# Swapping residues in a minibinder against a DUF4440 protein

The target is a DUF4440 domain-containing protein from Archangium gephyra.

Target sequence: MGELFASGAVAQASSEAPAPDALFKELAALDGSLFDAFNGCELEKFTRHLTEDVEFYHDKGGLLRGRQPVRKQLAGGMCADASTRYRRELVPGSLKVYPLNDYFAAARKGTPHPYLYGAVQTGTQRIYVTQKGQKETPVAVAQFTHVWQYKNGKWLLSRMLSFDHQDVK

Starting binder sequence: SILISKLAMFLIIQGMPGADQYLREVLSEVERDVGQFKEENRKEILETAGQIRKVMAETNDPKEIRRLTQKLIAVMNR

Backbone model:
């Protein structure tokens, strides 16, 4: 009895991560709130999602390190001119979320996420531009990878990768 | 065109460490491939690209570079 059951039961019993659909919904909501702030050029709301040591990797722009440099770049780049606005859209169905668990951590807590310290979030995103008096038009399609950290009961974005930008006609 | 999308990408990433060099490379592509645009616009496209290069070399004023890049996109779309 125990021998035939042990290996399968042990593997399933050791999983303490939330159900995949619950984690997915939580991280999808975070993506939504982050990019609502991004799309509205609400710089304070946007930067409140970030760790102090955030890094932003862009396949054309390079690397920015730190919350303040990222905020400054948004102010001077896509949010610099109210007459020209950019919008990021998550491609429907493209979002994937993968938990990051620390099985070596000594602490087990009576929370829904005893080992969870972060998540990897991937997908495809579209960028659009709207000039004043003009229709919204596409700019690019790109892949993204985001690493979220779970710290002190809160999710904060620590790594942003925007890459494989494909120019549109 | 792909060139218009590349100029728009510069406007998104302006201020990042690699953005100015990216713009210089895109401007070189514009100048090389100006023939893909309407003949009546080609002179103004080349002049505007030259104005961007001049501002980058002289003042490097980010607002003026941004304004001229937006102008370049507009001329390319006419």
């Amino acid at each position: 009895m125990g021998e035939l059951f042990a290996s399968g039961a042990v593997a399933q019993a050791s999983s303490e991560a939330p159900a995949p659909d619950a984690l997915f919904k939580e991280l999808a909501a975070l993506d939504g709130s982050l990019f609502d702030a991004f799309n509205g050029c609400e710089l304070e709301k946007f930067t409140r999602h970030l760790t102090e040591d955030v890094e932003f990797y862009h396949d054309k722009g390079g690397l920015l390190r730190g919350r303040q440099p990222v905020r400054k770049q948004l102010a001077g780049g896509m949010c610099a001119d109210a007459s020209t606005r950019y919008r990021r859209e998550l491609v429907p169905g493209s979002l994937k979320v993968y938990p990051l668990n620390d099985y070596f951590a000594a602490a087990r807590k009576g929370t829904p996420h005893p080992y969870l310290y972060g998540a990897v979030q991937t997908g495809t995103q579209r960028i659009y531009v709207t000039q004043k008096g003009q229709k919204e038009t596409p700019v690019a399609v790109a892949q993204f990878t985001h690493v979220w950290q779970y710290k002190n009961g809160k999710w904060l974005l620590s790594r942003m990768l925007s890459f494989d930008h494909q120019d549109v006609k | 065109s792909i060139l218009i999308s590349k100029l728009a990408m510069f406007l998104i990433i302006q201020g990042m460490p690699g953005a100015d060099q990216y713009l210089r490379e895109v401007l070189s592509e514009v100048e090389r491939d100006v023939g893909q645009f309407k003949e009546e616009n080609r002179k103004e496209i080349l002049e505007t690209a030259g104005q961007i290069r001049k501002v980058m070399a002289e003042t490097n004023d980010p607002k003026e570079i941004r304004r001229l890049t937006q102008k370049l996109i507009a001329v390319m779309n006419r």

Every structure and binding outcome described here is a computational prediction, not a measurement.

1. If we swap the binder's methionine 16 to isoleucine, should we expect an improvement? Result: No, expect a steep decline. From its loop, Met16 rests against the target's Phe56, His58, Gly61, Leu64 and Gln73, whereas the mutant cannot be placed reliably on the target. Isoleucine is also hydrophobic, so methionine's reach and flexibility may be what matter. The starting design remains the parent sequence.

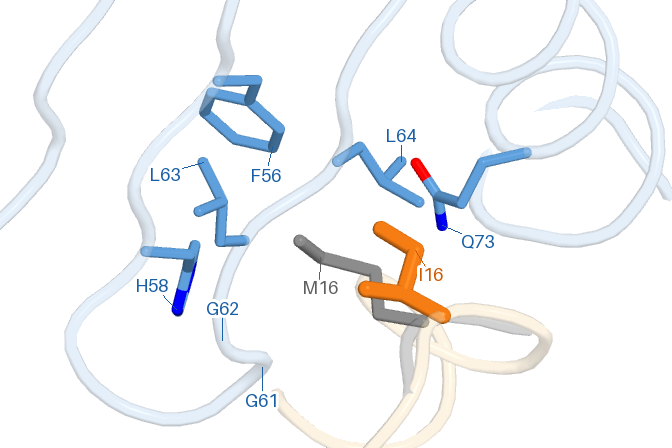
Methionine 16 (gray) to isoleucine (orange), overlaid on the parent's pose, with target residues including Phe56, His58 and Gln73 in blue. These views use one predicted model apiece and draw its polar contacts as dashes; the text follows the consensus of the predictions, so the two can differ.

2. Does the serine 1 to asparagine mutant gain or lose affinity? Result: It is predicted to lose affinity. Either residue, at the very tip of the binder, only grazes the target's Val168 and Lys169, so the contacts don't explain the loss. Ser1 stays.

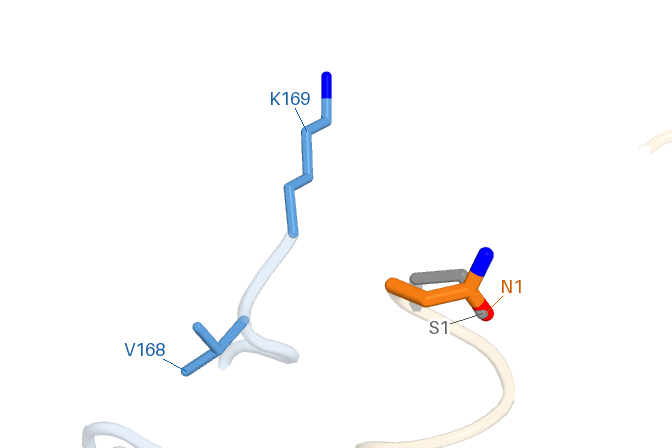
Serine 1 to asparagine, near target Val168 and Lys169.

3. How does lysine 6 to histidine alter recognition of the target? Result: Predicted recognition worsens. In the binder's first helix, Lys6 lies against target Asp167. Histidine hydrogen-bonds to that aspartate, and binder Arg66 gains a bond to the backbone of target Gly76. Giving up a positive charge beside an acid may outweigh both, and Lys6 stays.

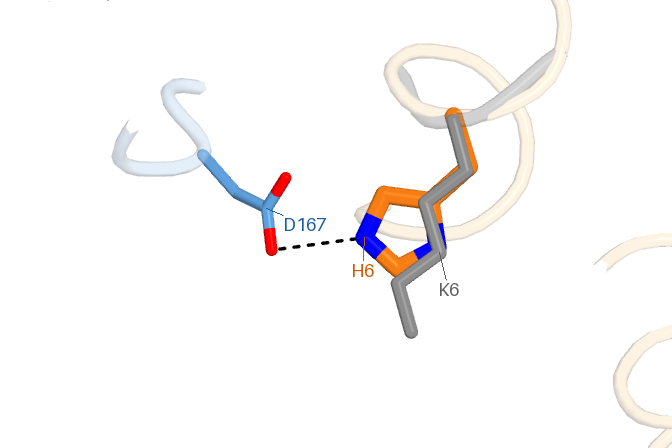
Lysine 6 to histidine, beside target Asp167.

4. Is there any binding benefit from glycine 18 to asparagine? Result: Yes, a predicted benefit. Gly18, in the binder's second helix, makes a backbone-to-backbone hydrogen bond with target Gly61. Asparagine keeps it and adds side-chain contact with Gly61 and Gly62, plausibly covering loop surface that those target glycines leave exposed. This mutant becomes the parent sequence.

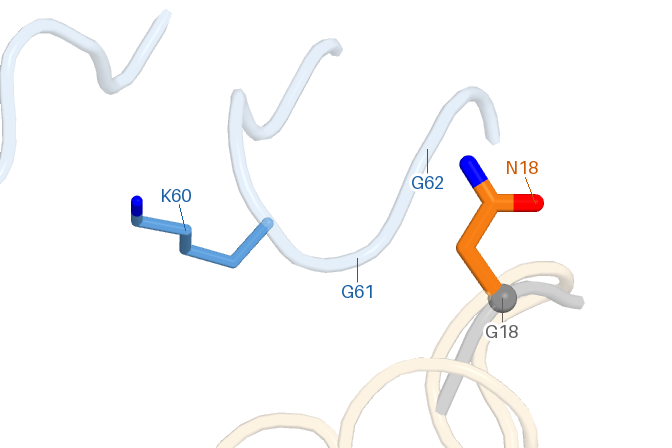
Glycine 18 to asparagine, with target Lys60, Gly61 and Gly62.

5. Does isoleucine 13 to glutamate weaken binding? Result: Yes, predicted binding is far weaker. Ile13, in the first helix, sits against the target's His58, Lys60 and Gly61. Glutamate keeps only His58, adding a hydrogen bond to it. Binder Met16 also trades target His58 for Gly62, and binder Tyr22 loses target Lys60. Partly burying a charge here is probably costly. The swap is dropped.

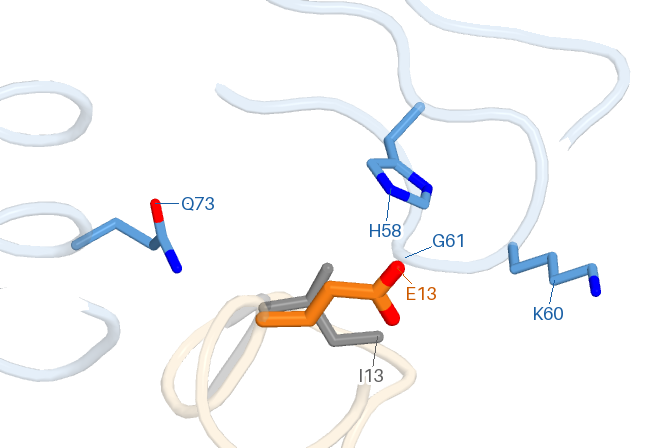
Isoleucine 13 to glutamate, with target His58, Lys60, Gly61 and Gln73.

6. Would leucine 11 to phenylalanine make the binder better? Result: Probably not; the prediction looks unchanged. Leu11, in the first helix, only brushes the target's Gly77, Met78 and Tyr86. Phenylalanine leans on Tyr86 and forms a backbone hydrogen bond with Met78, but binder Gln70 loses its bond to target Thr84. The changes may cancel, and the parent sequence stands.

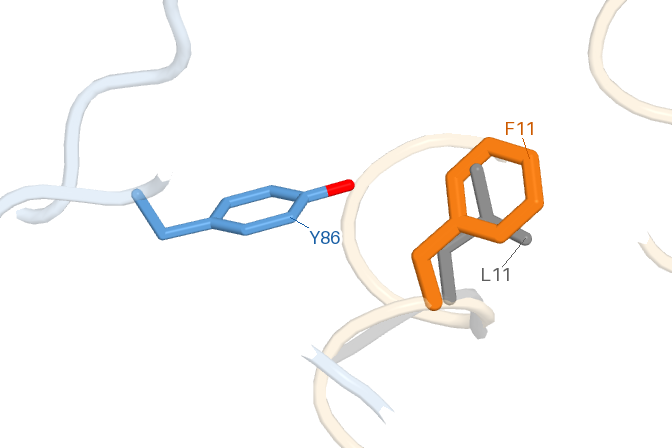
Leucine 11 to phenylalanine, beside target Tyr86.

7. If we swap tyrosine 22 to aspartate, should we expect an improvement? Result: No, expect no meaningful change. Tyr22, in the second helix, rests on target Lys60, which the shorter aspartate hardly reaches despite its complementary charge. The ring's contact seems dispensable, though Tyr22 stays.

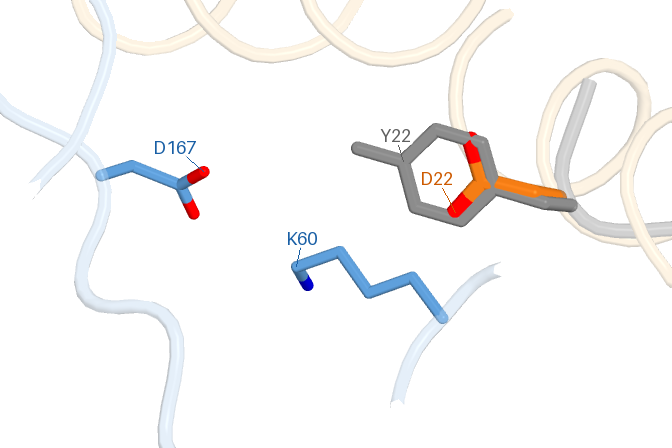
Tyrosine 22 to aspartate, with target Lys60 and Asp167.

8. Does the serine 5 to asparagine mutant gain or lose affinity? Result: Neither; predicted affinity is conserved. Both residues hydrogen-bond from the first helix to the backbone of target Val168, which may be this position's main job. Asparagine adds contact with target Val139. Elsewhere, binder Arg66 meets target Gly77, while binder Gln70 loses its bond to target Thr84. Ser5 is kept.

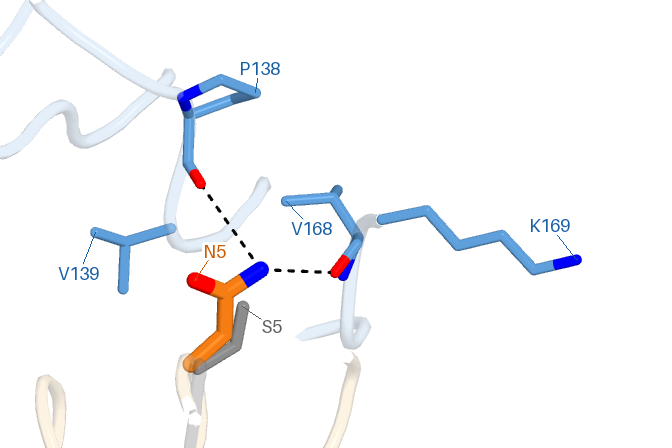
Serine 5 to asparagine, with target Pro138, Val139, Val168 and Lys169.

9. How does arginine 66 to leucine alter recognition? Result: Modelled recognition is essentially unchanged. From the fourth helix, Arg66 hydrogen-bonds to the backbone of target Gly76 and lies against Ala80. Leucine merely skims the target's Gly77, Ala80 and Asp81, suggesting that the arginine's contacts add little in this parent sequence. The swap is not carried forward.

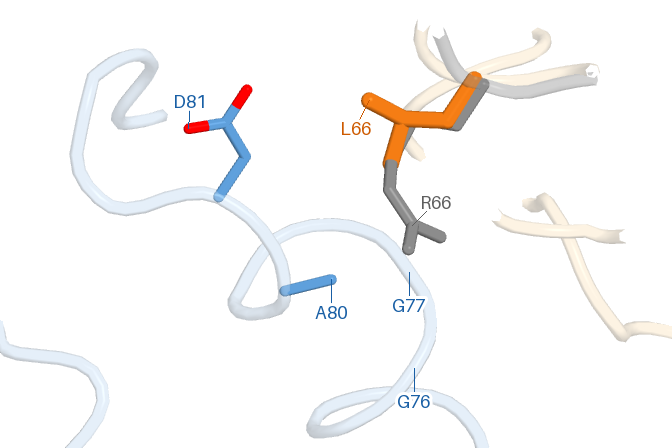
Arginine 66 to leucine, with target Gly76, Gly77, Ala80 and Asp81.

10. Is there any binding benefit from isoleucine 13 to tyrosine? Result: None; it is a predicted liability. Tyrosine touches the same target residues, His58, Lys60 and Gly61. Binder Met9 even gains contact with target Val139, and binder Ile12 a backbone bond with target Met78. These contacts don't account for the decline, though the large, polar-tipped ring may fit poorly. Ile13 stays.

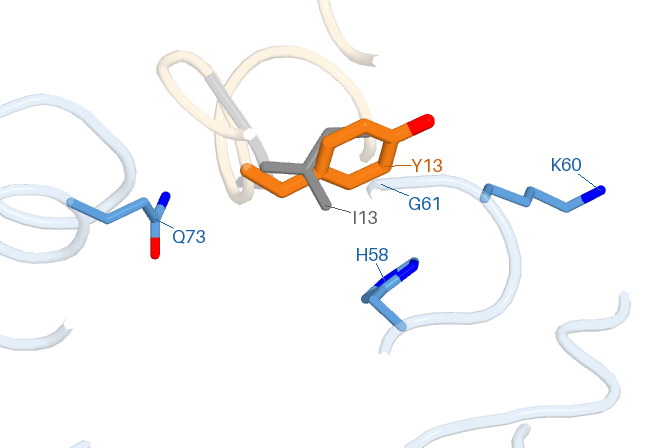
Isoleucine 13 to tyrosine, with target His58, Lys60, Gly61 and Gln73.

11. Does asparagine 18 to alanine weaken binding? Result: No, predicted binding looks unaffected. Alanine retains the backbone bond and packing with target Gly61, losing only Gly62. The earlier gain may therefore come from simply having a side chain, which can touch Gly61 and stiffen the binder's backbone relative to glycine. The parent sequence keeps Asn18.

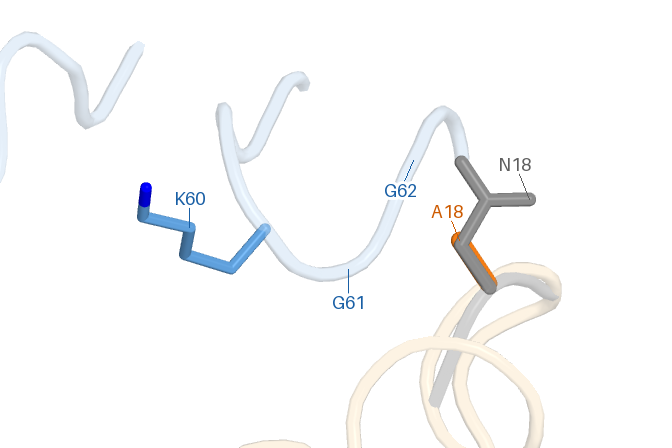
Asparagine 18 to alanine, with target Lys60, Gly61 and Gly62.

12. Would alanine 8 to histidine make the binder better? Result: Probably, yes; the prediction improves. Ala8, in the first helix, touches only target Val139. Histidine also reaches the target's Tyr86, Val129 and Gln131, and hydrogen-bonds to Tyr86. Its polar ring seems to fill space over these strands that alanine leaves empty. Binder Ile12 gains contact with target Met78, while binder Arg66 picks up target Gly77 and a salt bridge to Asp81. This mutant becomes the parent sequence.

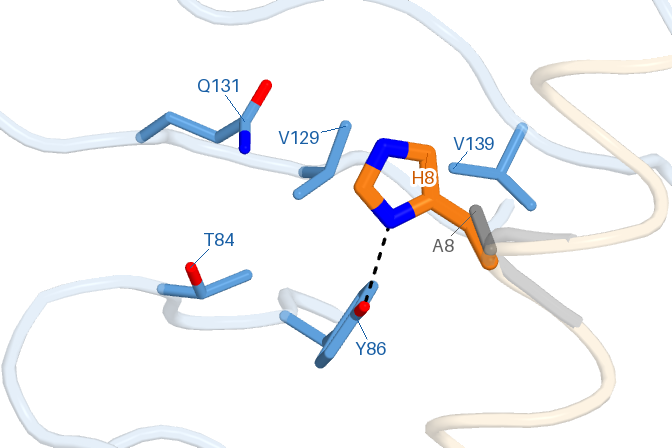
Alanine 8 to histidine, with target Tyr86, Val129, Gln131 and Val139.

13. If we swap leucine 11 to asparagine, should we expect an improvement? Result: No, expect about the same. Asparagine settles against target Tyr86 and hydrogen-bonds to it, where leucine makes only glancing contact. That may be offset as binder Ile12 loses target Met78 and binder Arg66 stops packing against target Gly77 and Ala80. Leu11 stays.

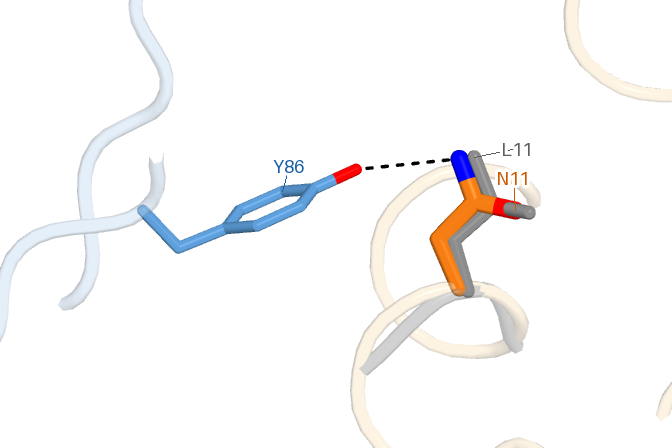
Leucine 11 to asparagine, beside target Tyr86.

14. Does the isoleucine 2 to asparagine mutant gain or lose affinity? Result: Neither; computed affinity holds steady. Ile2, early in the first helix, touches the target's Asp167 and Lys169. Asparagine keeps only Asp167, but binder Lys6 gains a salt bridge to that aspartate, perhaps compensating. The parent sequence is unchanged.

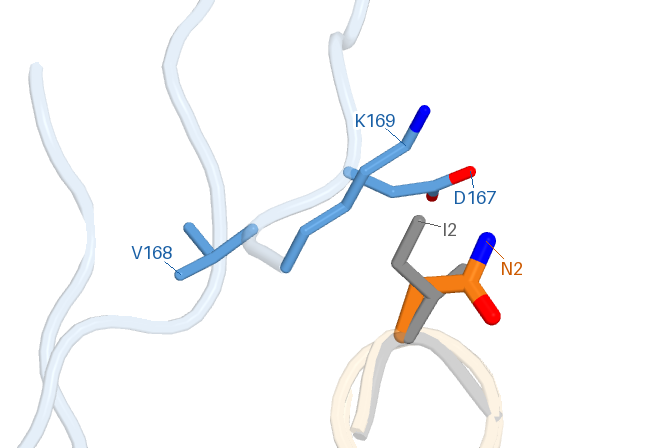
Isoleucine 2 to asparagine, with target Asp167, Val168 and Lys169.

15. How does isoleucine 13 to phenylalanine alter recognition? Result: Predicted recognition is about the same. Phenylalanine preserves contact with target His58, Lys60 and Gly61, and binder Ile12 gains a backbone bond with target Met78. Since a ring is tolerated, tyrosine's trouble may be its hydroxyl, although that mutant comes from a parent sequence without His8. Ile13 is retained.

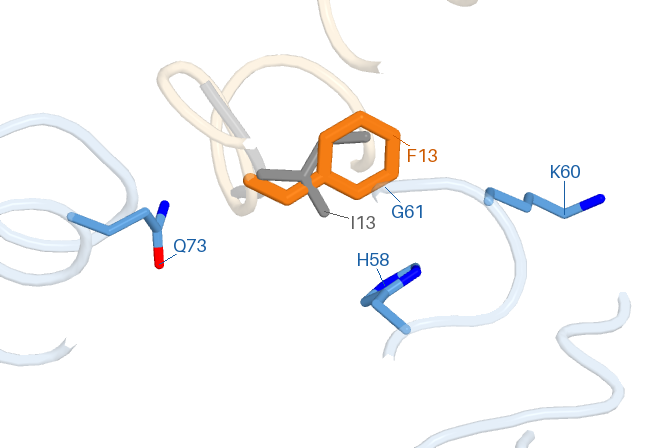
Isoleucine 13 to phenylalanine, with target His58, Lys60, Gly61 and Gln73.

16. Is there any binding benefit from glutamine 14 to methionine? Result: No benefit and no harm are predicted. This binder loop residue hydrogen-bonds to target Gln73 through its backbone, which likely explains why either side chain serves. Binder Ile12 loses target Met78 and binder Arg66 loses target Gly77, at no apparent cost. Gln14 stays.

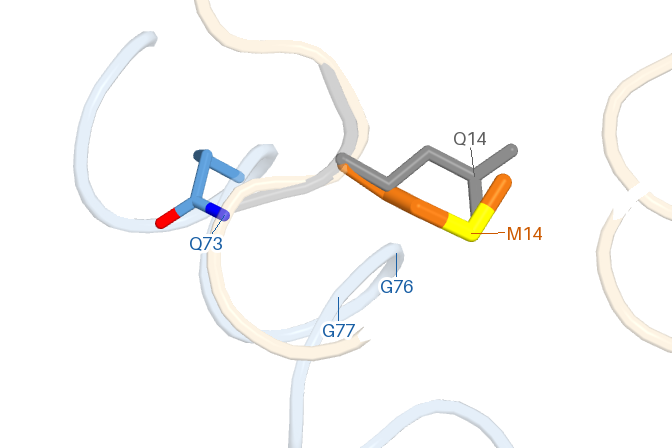
Glutamine 14 to methionine, with target Gln73, Gly76 and Gly77.

The best design overall carries two swaps, glycine 18 to asparagine and alanine 8 to histidine. It is predicted to be far better than the starting binder, and its interface is modelled with confidence.

Final binder sequence: SILISKLHMFLIIQGMPNADQYLREVLSEVERDVGQFKEENRKEILETAGQIRKVMAETNDPKEIRRLTQKLIAVMNR

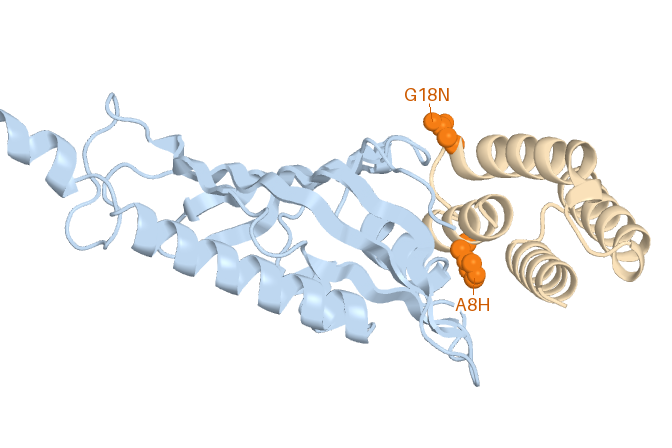
The final complex, with the target pale blue, the binder pale orange, and the binder's His8 and Asn18 side chains as orange spheres.

So what does this target want from a binder? The predictions favor nonpolar side chains against its His58 and Gly61 patch: flexible methionine at binder position 16, and isoleucine or phenylalanine at 13. At binder position 18, they favor asparagine or alanine over glycine, with the backbone bond to target Gly61 intact. At position 8, they favor histidine, which spans the target's Tyr86, Val129, Gln131 and Val139 and supplies a hydrogen bond.

Binder positions 2, 5, 11, 14, 22 and 66 tolerate the swaps tried, and an extra hydrogen bond alone does not reliably improve the prediction. The choices to avoid most are isoleucine at 16 and glutamate at 13. Tyrosine at 13, asparagine at 1, and histidine in place of the lysine at 6, beside target Asp167, also carry predicted penalties.